# Nanobody variants against a *Streptomyces coelicolor* SSB domain

The target was the SSB domain of single-stranded DNA-binding protein 2 from *Streptomyces coelicolor*.

Target sequence: MAGETVITVVGNLVDDPELRFTPSGAAVAKFRVASTPRTFDRQTNEWKDGESLFLTCSVWRQAAENVAESLQRGMRVIVQGRLKQRSYEDREGVKRTVYELDVDEVGASL

Starting nanobody, numbered sequentially along the chain: EVQLVESGGRLVRTGGSLRLSCAASGLTSSHYADSWFRQAPGKEREVVADIVGPAGETWHADFVKGRFTISRDNAKNTVYLQMNSLKPEDTAVYYCARAFALFPDEGVHWGQGTQVTVSS

Folding the sequences together gives this model.
């Protein structure tokens, strides 16, 4: 699809992946990645952590089952996908807006 | 607030073709799976096809493979089922469904169905 925002993110899983199945039987896995940039501070001659970016990711079908079986909290991963904004109402009727990554490729960063 | 409306069901002859449409309205995102189900009188509802993920990966049940094709038009927020080489056993009410990934409050949304009748 033209005009989509494709990004690649390297970071660590915040939680174990969550696996679910749709009524048609399609698998989907949700996981969150924390990406923490580092900058070099010339005054201290040390690398410093910046603020973390947290990104919710989803992946479908066999990749979803593979993620659920293979990845766990704390693992370092590389994820490439399409960044999307979505809005929904929670159980209490409150509207929420979130950014999610529709994953094309995910793997352990060894 | 998501509504799904099926259309296009009608009477057709064996060997004919028909395209079903499922128009979605309301606030939605691109993080969903769309599917078609069918239910003949006295039988259990069965899944026909689905389309999921950013690339629109499709799956079709074996009993319709090669004859039915699911597709999606994201600009129109509409999912389609092209049905070719129709047989009397394809007679059923066809339903579309939309599932959003991993948000329990969004759940699964169902249309009201459209009748397809295939005559001998």
């Amino acid at each position: 699809m033209a005009g989509e925002t494709v990004i690649t993110v390297v970071g660590n899983l915040v939680d174990d992946p969550e696996l679910r199945f749709t009524p048609s039987g399609a698998a989907v896995a949700k996981f969150r990645v924390a990406s923490t940039p580092r900058t070099f501070d010339r005054q201290t001659n040390e690398w410093k952590d910046g603020e973390s970016l947290f990104l919710t990711c989803s992946v479908w079908r066999q990749a979803a089952e593979n993620v659920a079986e293979s990845l766990q909290r704390g693992m370092r991963v590389i994820v490439q996908g399409r960044l999307k904004q979505r809005s929904y109402e929670d159980r209490e009727g409150v509207k929420r807006t979130v950014y999610e990554l529709d994953v094309d490729e995910v793997g352990a960063s060894l | 607030e998501v509504q799904l409306v099926e259309s296009g069901g009608r009477l057709v002859r064996t060997g004919g073709s028909l395209r079903l449409s499922c128009a979605a309205s309301g606030l939605t995102s691109s993080h969903y799976a769309d599917s078609w189900f069918r239910q003949a009188p006295g039988k259990e509802r069965e899944v026909v096809a689905d389309i999921v993920g950013p690339a629109g990966e499709t799956w079709h049940a074996d009993f319709v493979k090669g004859r039915f094709t699911i597709s999606r038009d994201n600009a129109k927020n509409t999912v389609y089922l092209q049905m070719n080489s129709l047989k009397p056993e394809d007679t059923a009410v066809y339903y579309c469904a939309r599932a959003f990934a991993l948000f329990p409050d969004e759940g699964v949304h169902w249309g009201q169905g459209t009748q397809v009748t295939v005559s001998s």

All structures and binding effects here were model predictions, and experiments might show something different.

## 1. G53L

The replacement G53L, in the binder's CDR2, was predicted to destabilize the complex. The glycine had made only glancing contact with target W60, and the leucine mutant could not be placed reliably on the target. There may have been too little room for a side chain, although no dependable structure showed a clash. The starting sequence remained the working design.

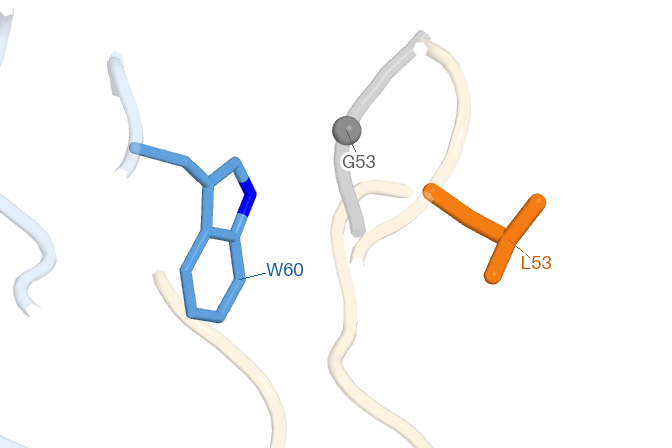
G53L beside target W60, with the old side chain in gray, the new one in orange and target residues in blue. Dashes in these pictures mark polar contacts in a single prediction; some don't hold up in repeat predictions, and the text doesn't count them.

## 2. A33V

A33V, in CDR1, scored below the working design and was dropped. The alanine's methyl group had rested against target W60, whereas the valine mutant gave no trustworthy binding pose. Valine is also hydrophobic, but it branches close to the backbone and may have been too wide for the space beside the tryptophan ring.

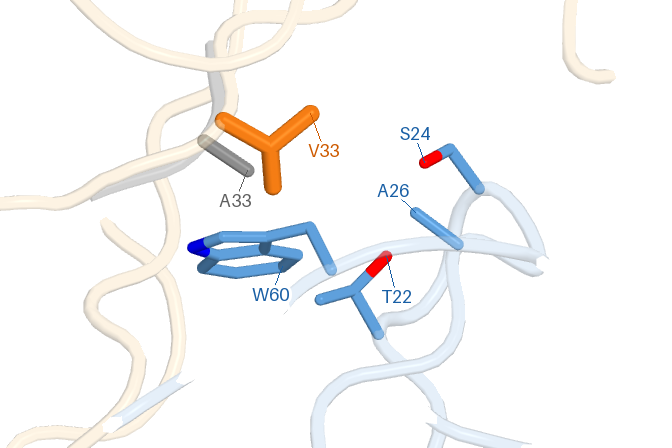
A33V with target T22, S24, A26 and W60.

## 3. H31T

H31T, also in CDR1, was predicted to be beneficial. The histidine had lain against target K84, E100, L101 and D102 and had hydrogen-bonded to D102. Threonine stayed in contact with D102 and formed a hydrogen bond to target W60, while binder E106 lost its packing against target Y88. A compact polar residue apparently suited this spot better than the imidazole ring, despite touching less of the target. H31T entered the working design.

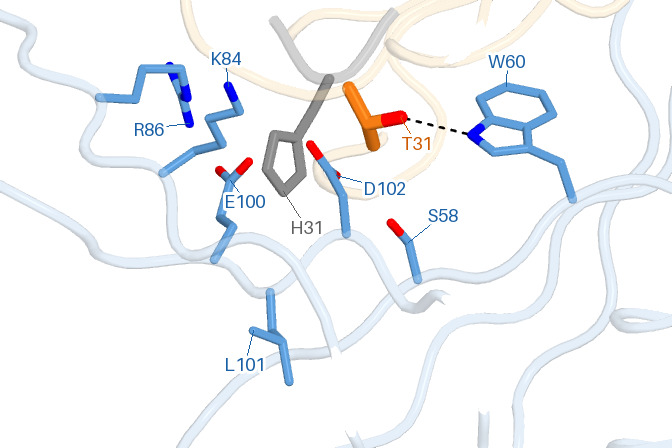
H31T among target residues including W60, K84, E100 and D102.

## 4. A33P

The CDR1 replacement A33P was predicted to be severely damaging, so alanine stayed. Where the alanine had leaned on target W60, the model could not settle on a bound arrangement with proline. Proline restricts the backbone and lacks an amide hydrogen, so it may have distorted the end of CDR1. Taken with the valine result, this suggested a need for a small side chain on an undisturbed backbone.

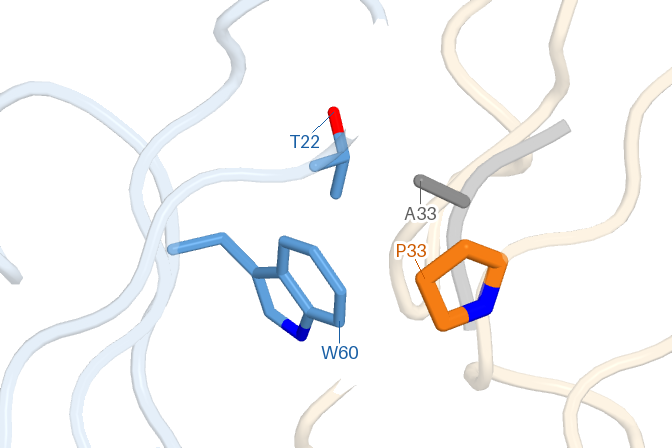
A33P with target T22 and W60.

## 5. S35G

S35G, at the end of CDR1, was predicted to be neutral. The serine had only grazed target S24, and glycine made no consistent contact with the target. The hydroxyl therefore seemed to add little to the interface. The working design kept S35.

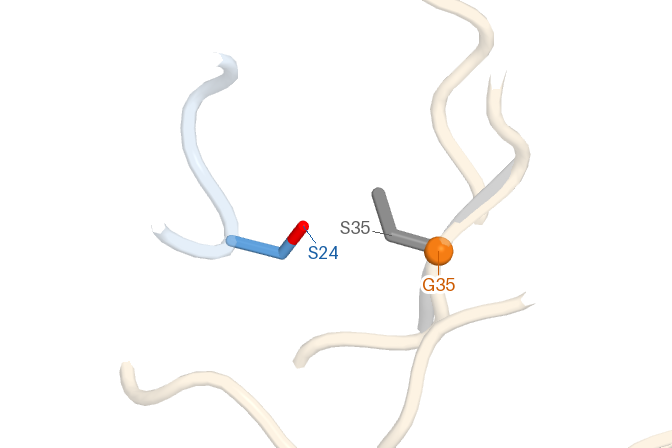
S35G next to target S24.

## 6. F103Y

In CDR3, F103Y scored about level with the working design and was not adopted. The phenylalanine ring had rested on target R86, while tyrosine made only light contact with target R20 and R86. Aromatic rings often pair well with arginine, but the looser contact carried no clear cost, suggesting that this pairing was a minor one.

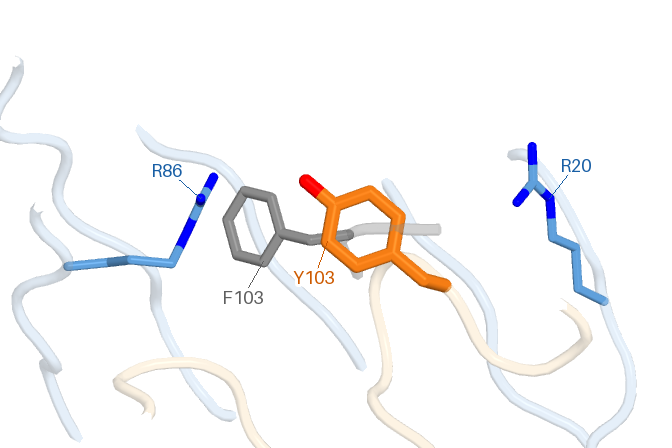
F103Y with target R20 and R86, the earlier binder superimposed on the new pose.

## 7. E57Y

The CDR2 mutant E57Y was less likely to bind, by the model. The glutamate had engaged target R61 through a salt bridge, side-chain packing and a backbone hydrogen bond. Tyrosine preserved only the backbone bond. Losing the negative charge and close fit beside the arginine probably accounted for the decline, and E57 was retained.

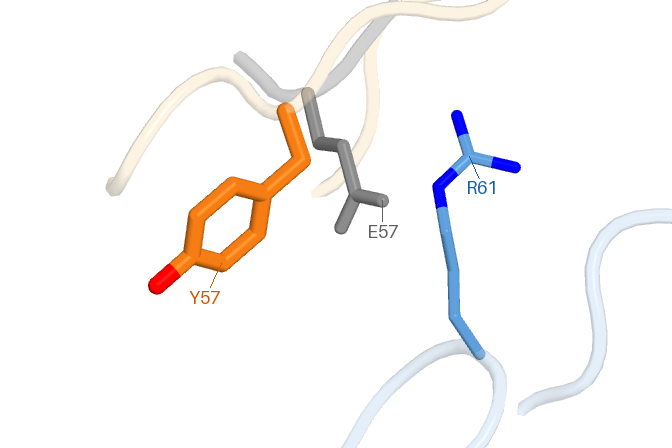
E57Y beside target R61.

## 8. P54A

P54A, in CDR2, was predicted to stabilize the complex. The proline had sat against target R82 and D102 without hydrogen-bonding to them. Alanine still touched D102 and made backbone hydrogen bonds to both residues, although binder T31 lost its bond to target W60. Removing a proline frees an amide hydrogen and relaxes the backbone, which plausibly let the loop meet this charged patch with its own polar groups. P54A joined H31T in the working design.

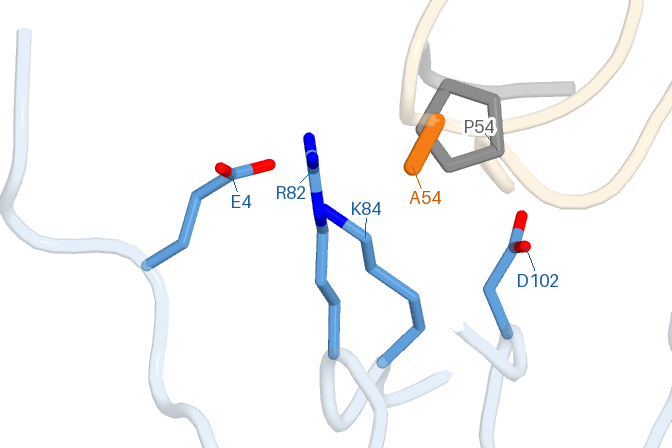
P54A with target E4, R82, K84 and D102.

## 9. A54S

At the same position, A54S was predicted to be tolerated, with no clear gain. Serine kept the backbone bonds to target R82 and D102, shifted its packing from D102 to R82, and added hydrogen bonds to target K84 and D102. These extra bonds may only have repaid the cost of taking the hydroxyl out of water. Since alanine and serine fared alike, their shared backbone bonds looked like the important feature. Alanine was kept.

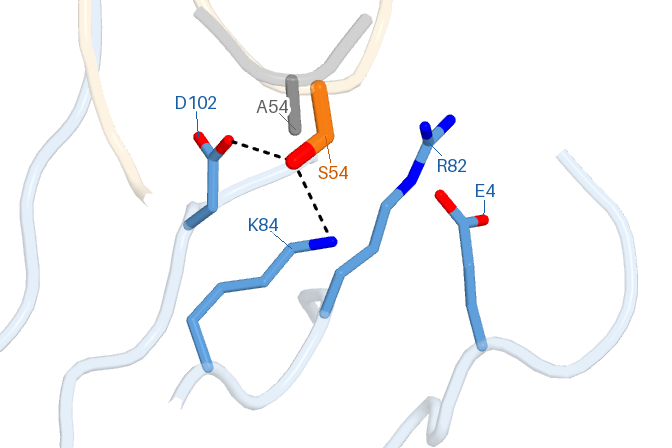
A54S with target E4, R82, K84 and D102.

## 10. L102A

The CDR3 replacement L102A was predicted to be neutral and was not carried forward. Leucine had spread across target K30, T56, S58 and E100, whereas alanine merely brushed target K30, R86 and E100. The contacts did not explain why so much packing could be lost without penalty, though a polar surface like this may offer leucine little hydrophobic reward.

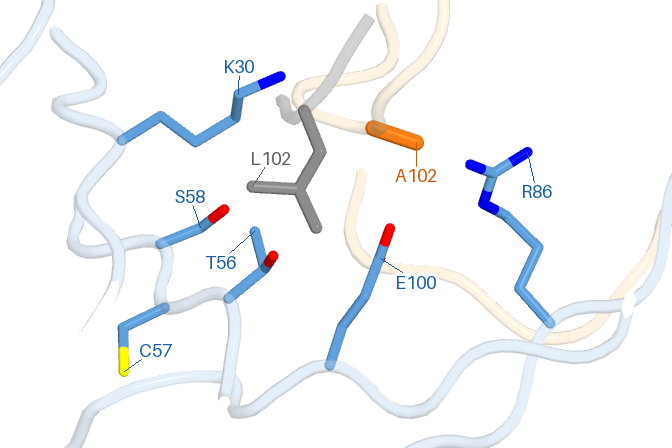
L102A among target residues including K30, T56, S58, R86 and E100.

## 11. A55D

A55D, in CDR2, was predicted to be deleterious. The alanine had just reached target R82, which might have seemed a good partner for an acid. In the model, however, the aspartate lay close to target D104. Repulsion between these carboxylates was the likely cause of the decline, and the working design kept A55.

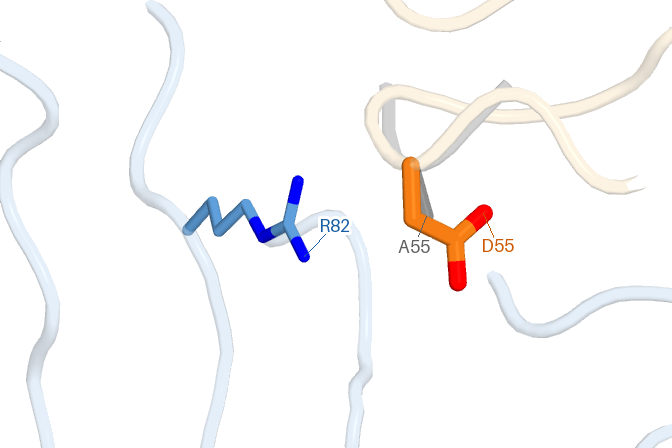
A55D near target R82.

## 12. V108A

V108A, in CDR3, left the predicted stability of the complex about unchanged. Both valine and alanine nestled against target P23, so a methyl group seemed sufficient to meet the proline ring. Binder T31 also gained a backbone hydrogen bond to target E100, with no net benefit. Valine stayed in place.

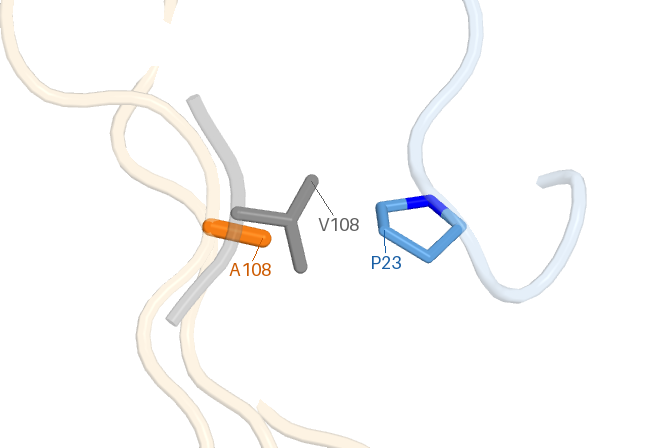
V108A beside target P23.

## 13. P104S

The CDR3 mutant P104S scored on a par with the working design and was set aside. The proline had lain against target R20, and serine found no lasting partner on the target. Neither that contact nor the stiffness of the proline appeared essential to this part of the loop.

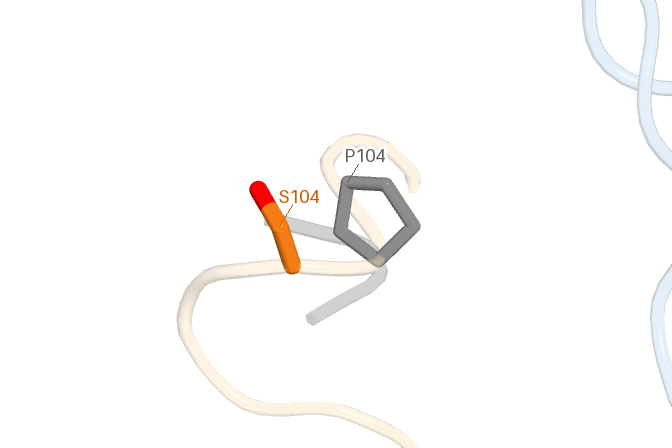
P104S with the earlier binder superimposed on the new pose and no target residue near enough to be drawn.

## 14. G53Y

G53Y, in CDR2, was predicted to destabilize the complex greatly. The glycine had lightly touched target W60 and D102, but tyrosine made no persistent contact. The neighbouring binder residue A54 also lost its backbone bonds to target R82 and D102, along with its packing against D102. The bulky ring probably forced the loop out of its bonding position. Glycine was retained.

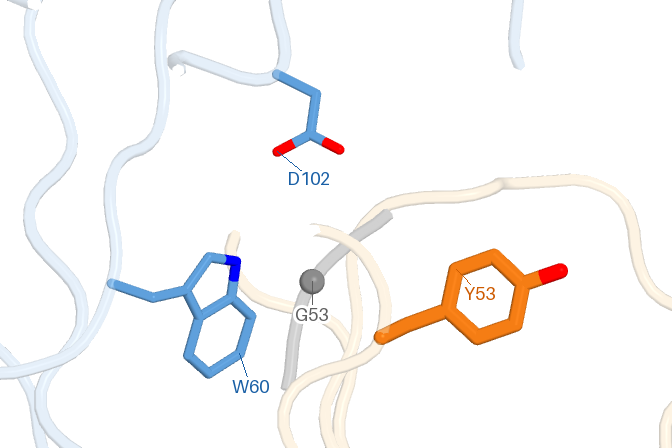
G53Y with target W60 and D102.

## 15. D50L

D50L, in CDR2, scored far below the working design and was discarded. The aspartate had formed a salt bridge with target R61 and had both touched and hydrogen-bonded to target S24. Leucine, which can form neither polar interaction, only skimmed target S24 and A26.

Elsewhere, binder F37 lost its contact with target P23, and binder E57 lost its backbone bond to target R61. New interactions appeared without making up the loss: a backbone bond from binder T31 to target E100, packing of binder W59 against target R61, and a salt bridge from binder D105 to target R20. The aspartate thus seemed to help hold the surrounding interface in register.

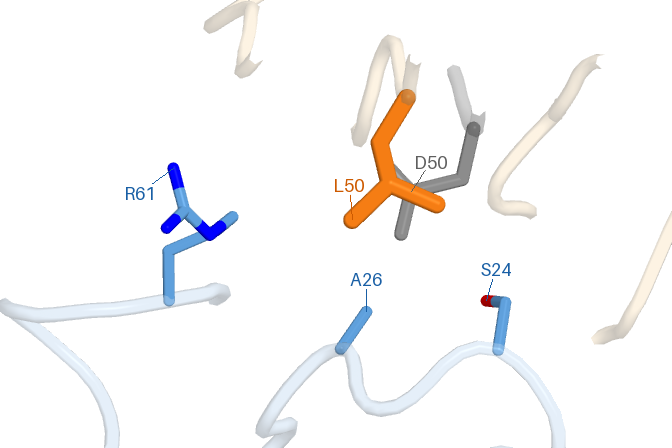
D50L with target S24, A26 and R61.

## 16. S30G

S30G, in CDR1, was predicted to be advantageous. The serine had hydrogen-bonded to target K84 in the starting complex but had no regular target contact in the working design. Glycine came into light contact with target K84, Q85, R86 and E100, and binder F100 gained packing against R86. Its small size and backbone freedom may have let CDR1 settle closer to this target strand. S30G was added to the working design.

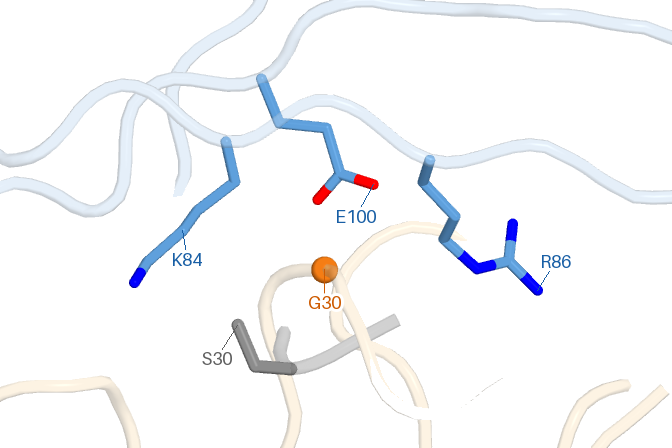
S30G with target K84, R86 and E100.

## 17. G53V

The CDR2 replacement G53V made binding less likely, by the model, and was not kept. Glycine's light contacts with target W60 and D102 gave way to a marginal one between valine and target M1. As with tyrosine, binder A54 lost its backbone bonds to target R82 and D102. Leucine, tyrosine and valine had all scored below glycine, suggesting that the turn needed either its small size or its unusual backbone angles.

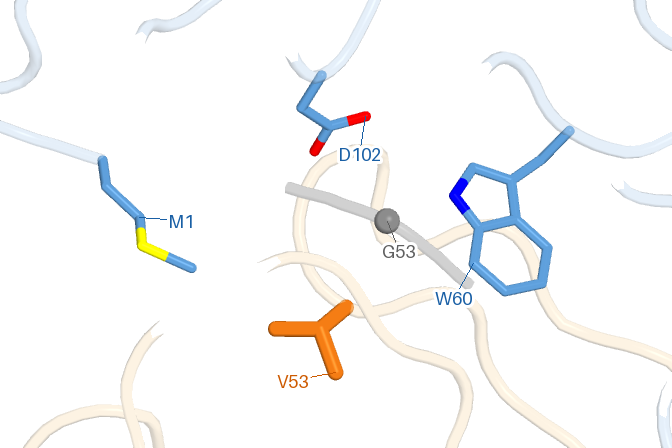
G53V with target M1, W60 and D102.

## The resulting design and the target's preferences

The best design overall was S30G/H31T/P54A, which scored far above the starting nanobody and had a confidently predicted interface.

Final sequence: EVQLVESGGRLVRTGGSLRLSCAASGLTSGTYADSWFRQAPGKEREVVADIVGAAGETWHADFVKGRFTISRDNAKNTVYLQMNSLKPEDTAVYYCARAFALFPDEGVHWGQGTQVTVSS

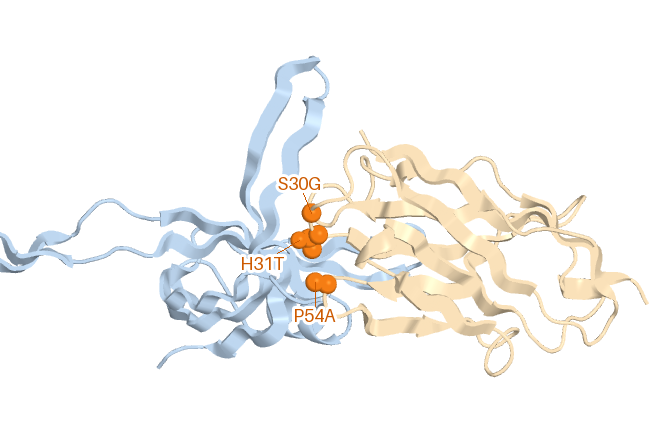
The whole final complex, with the target in pale blue, the binder in pale orange and the side chains that differ from the start as orange spheres.

In the final model, the interface centred on target W60 and R61. Binder T31, A33, V52 and A101 surrounded the tryptophan, while binder D50 and E57 formed salt bridges with the arginine. Binder F37, V47, A99 and V108 covered the target stretch from T22 to S24. Binder T31 also hydrogen-bonded to target E100, and binder A54 made backbone bonds to target R82 and D102.

The predictions favored acidic side chains at binder positions 50 and 57, facing target R61, and small residues where CDR1 and CDR2 approached the target's strands: glycine at 30 and 53, threonine at 31, alanine at 33, and alanine or serine rather than proline at 54. Binder positions 35, 102, 103, 104 and 108 each tolerated the one replacement tried there, so their exact side chains appeared to matter less.

The changes to avoid, by the model, were bulky side chains at binder position 53, valine or proline at 33, an acid at 55 near target D104, and the exchange of either R61-facing acid for a hydrophobic or aromatic residue.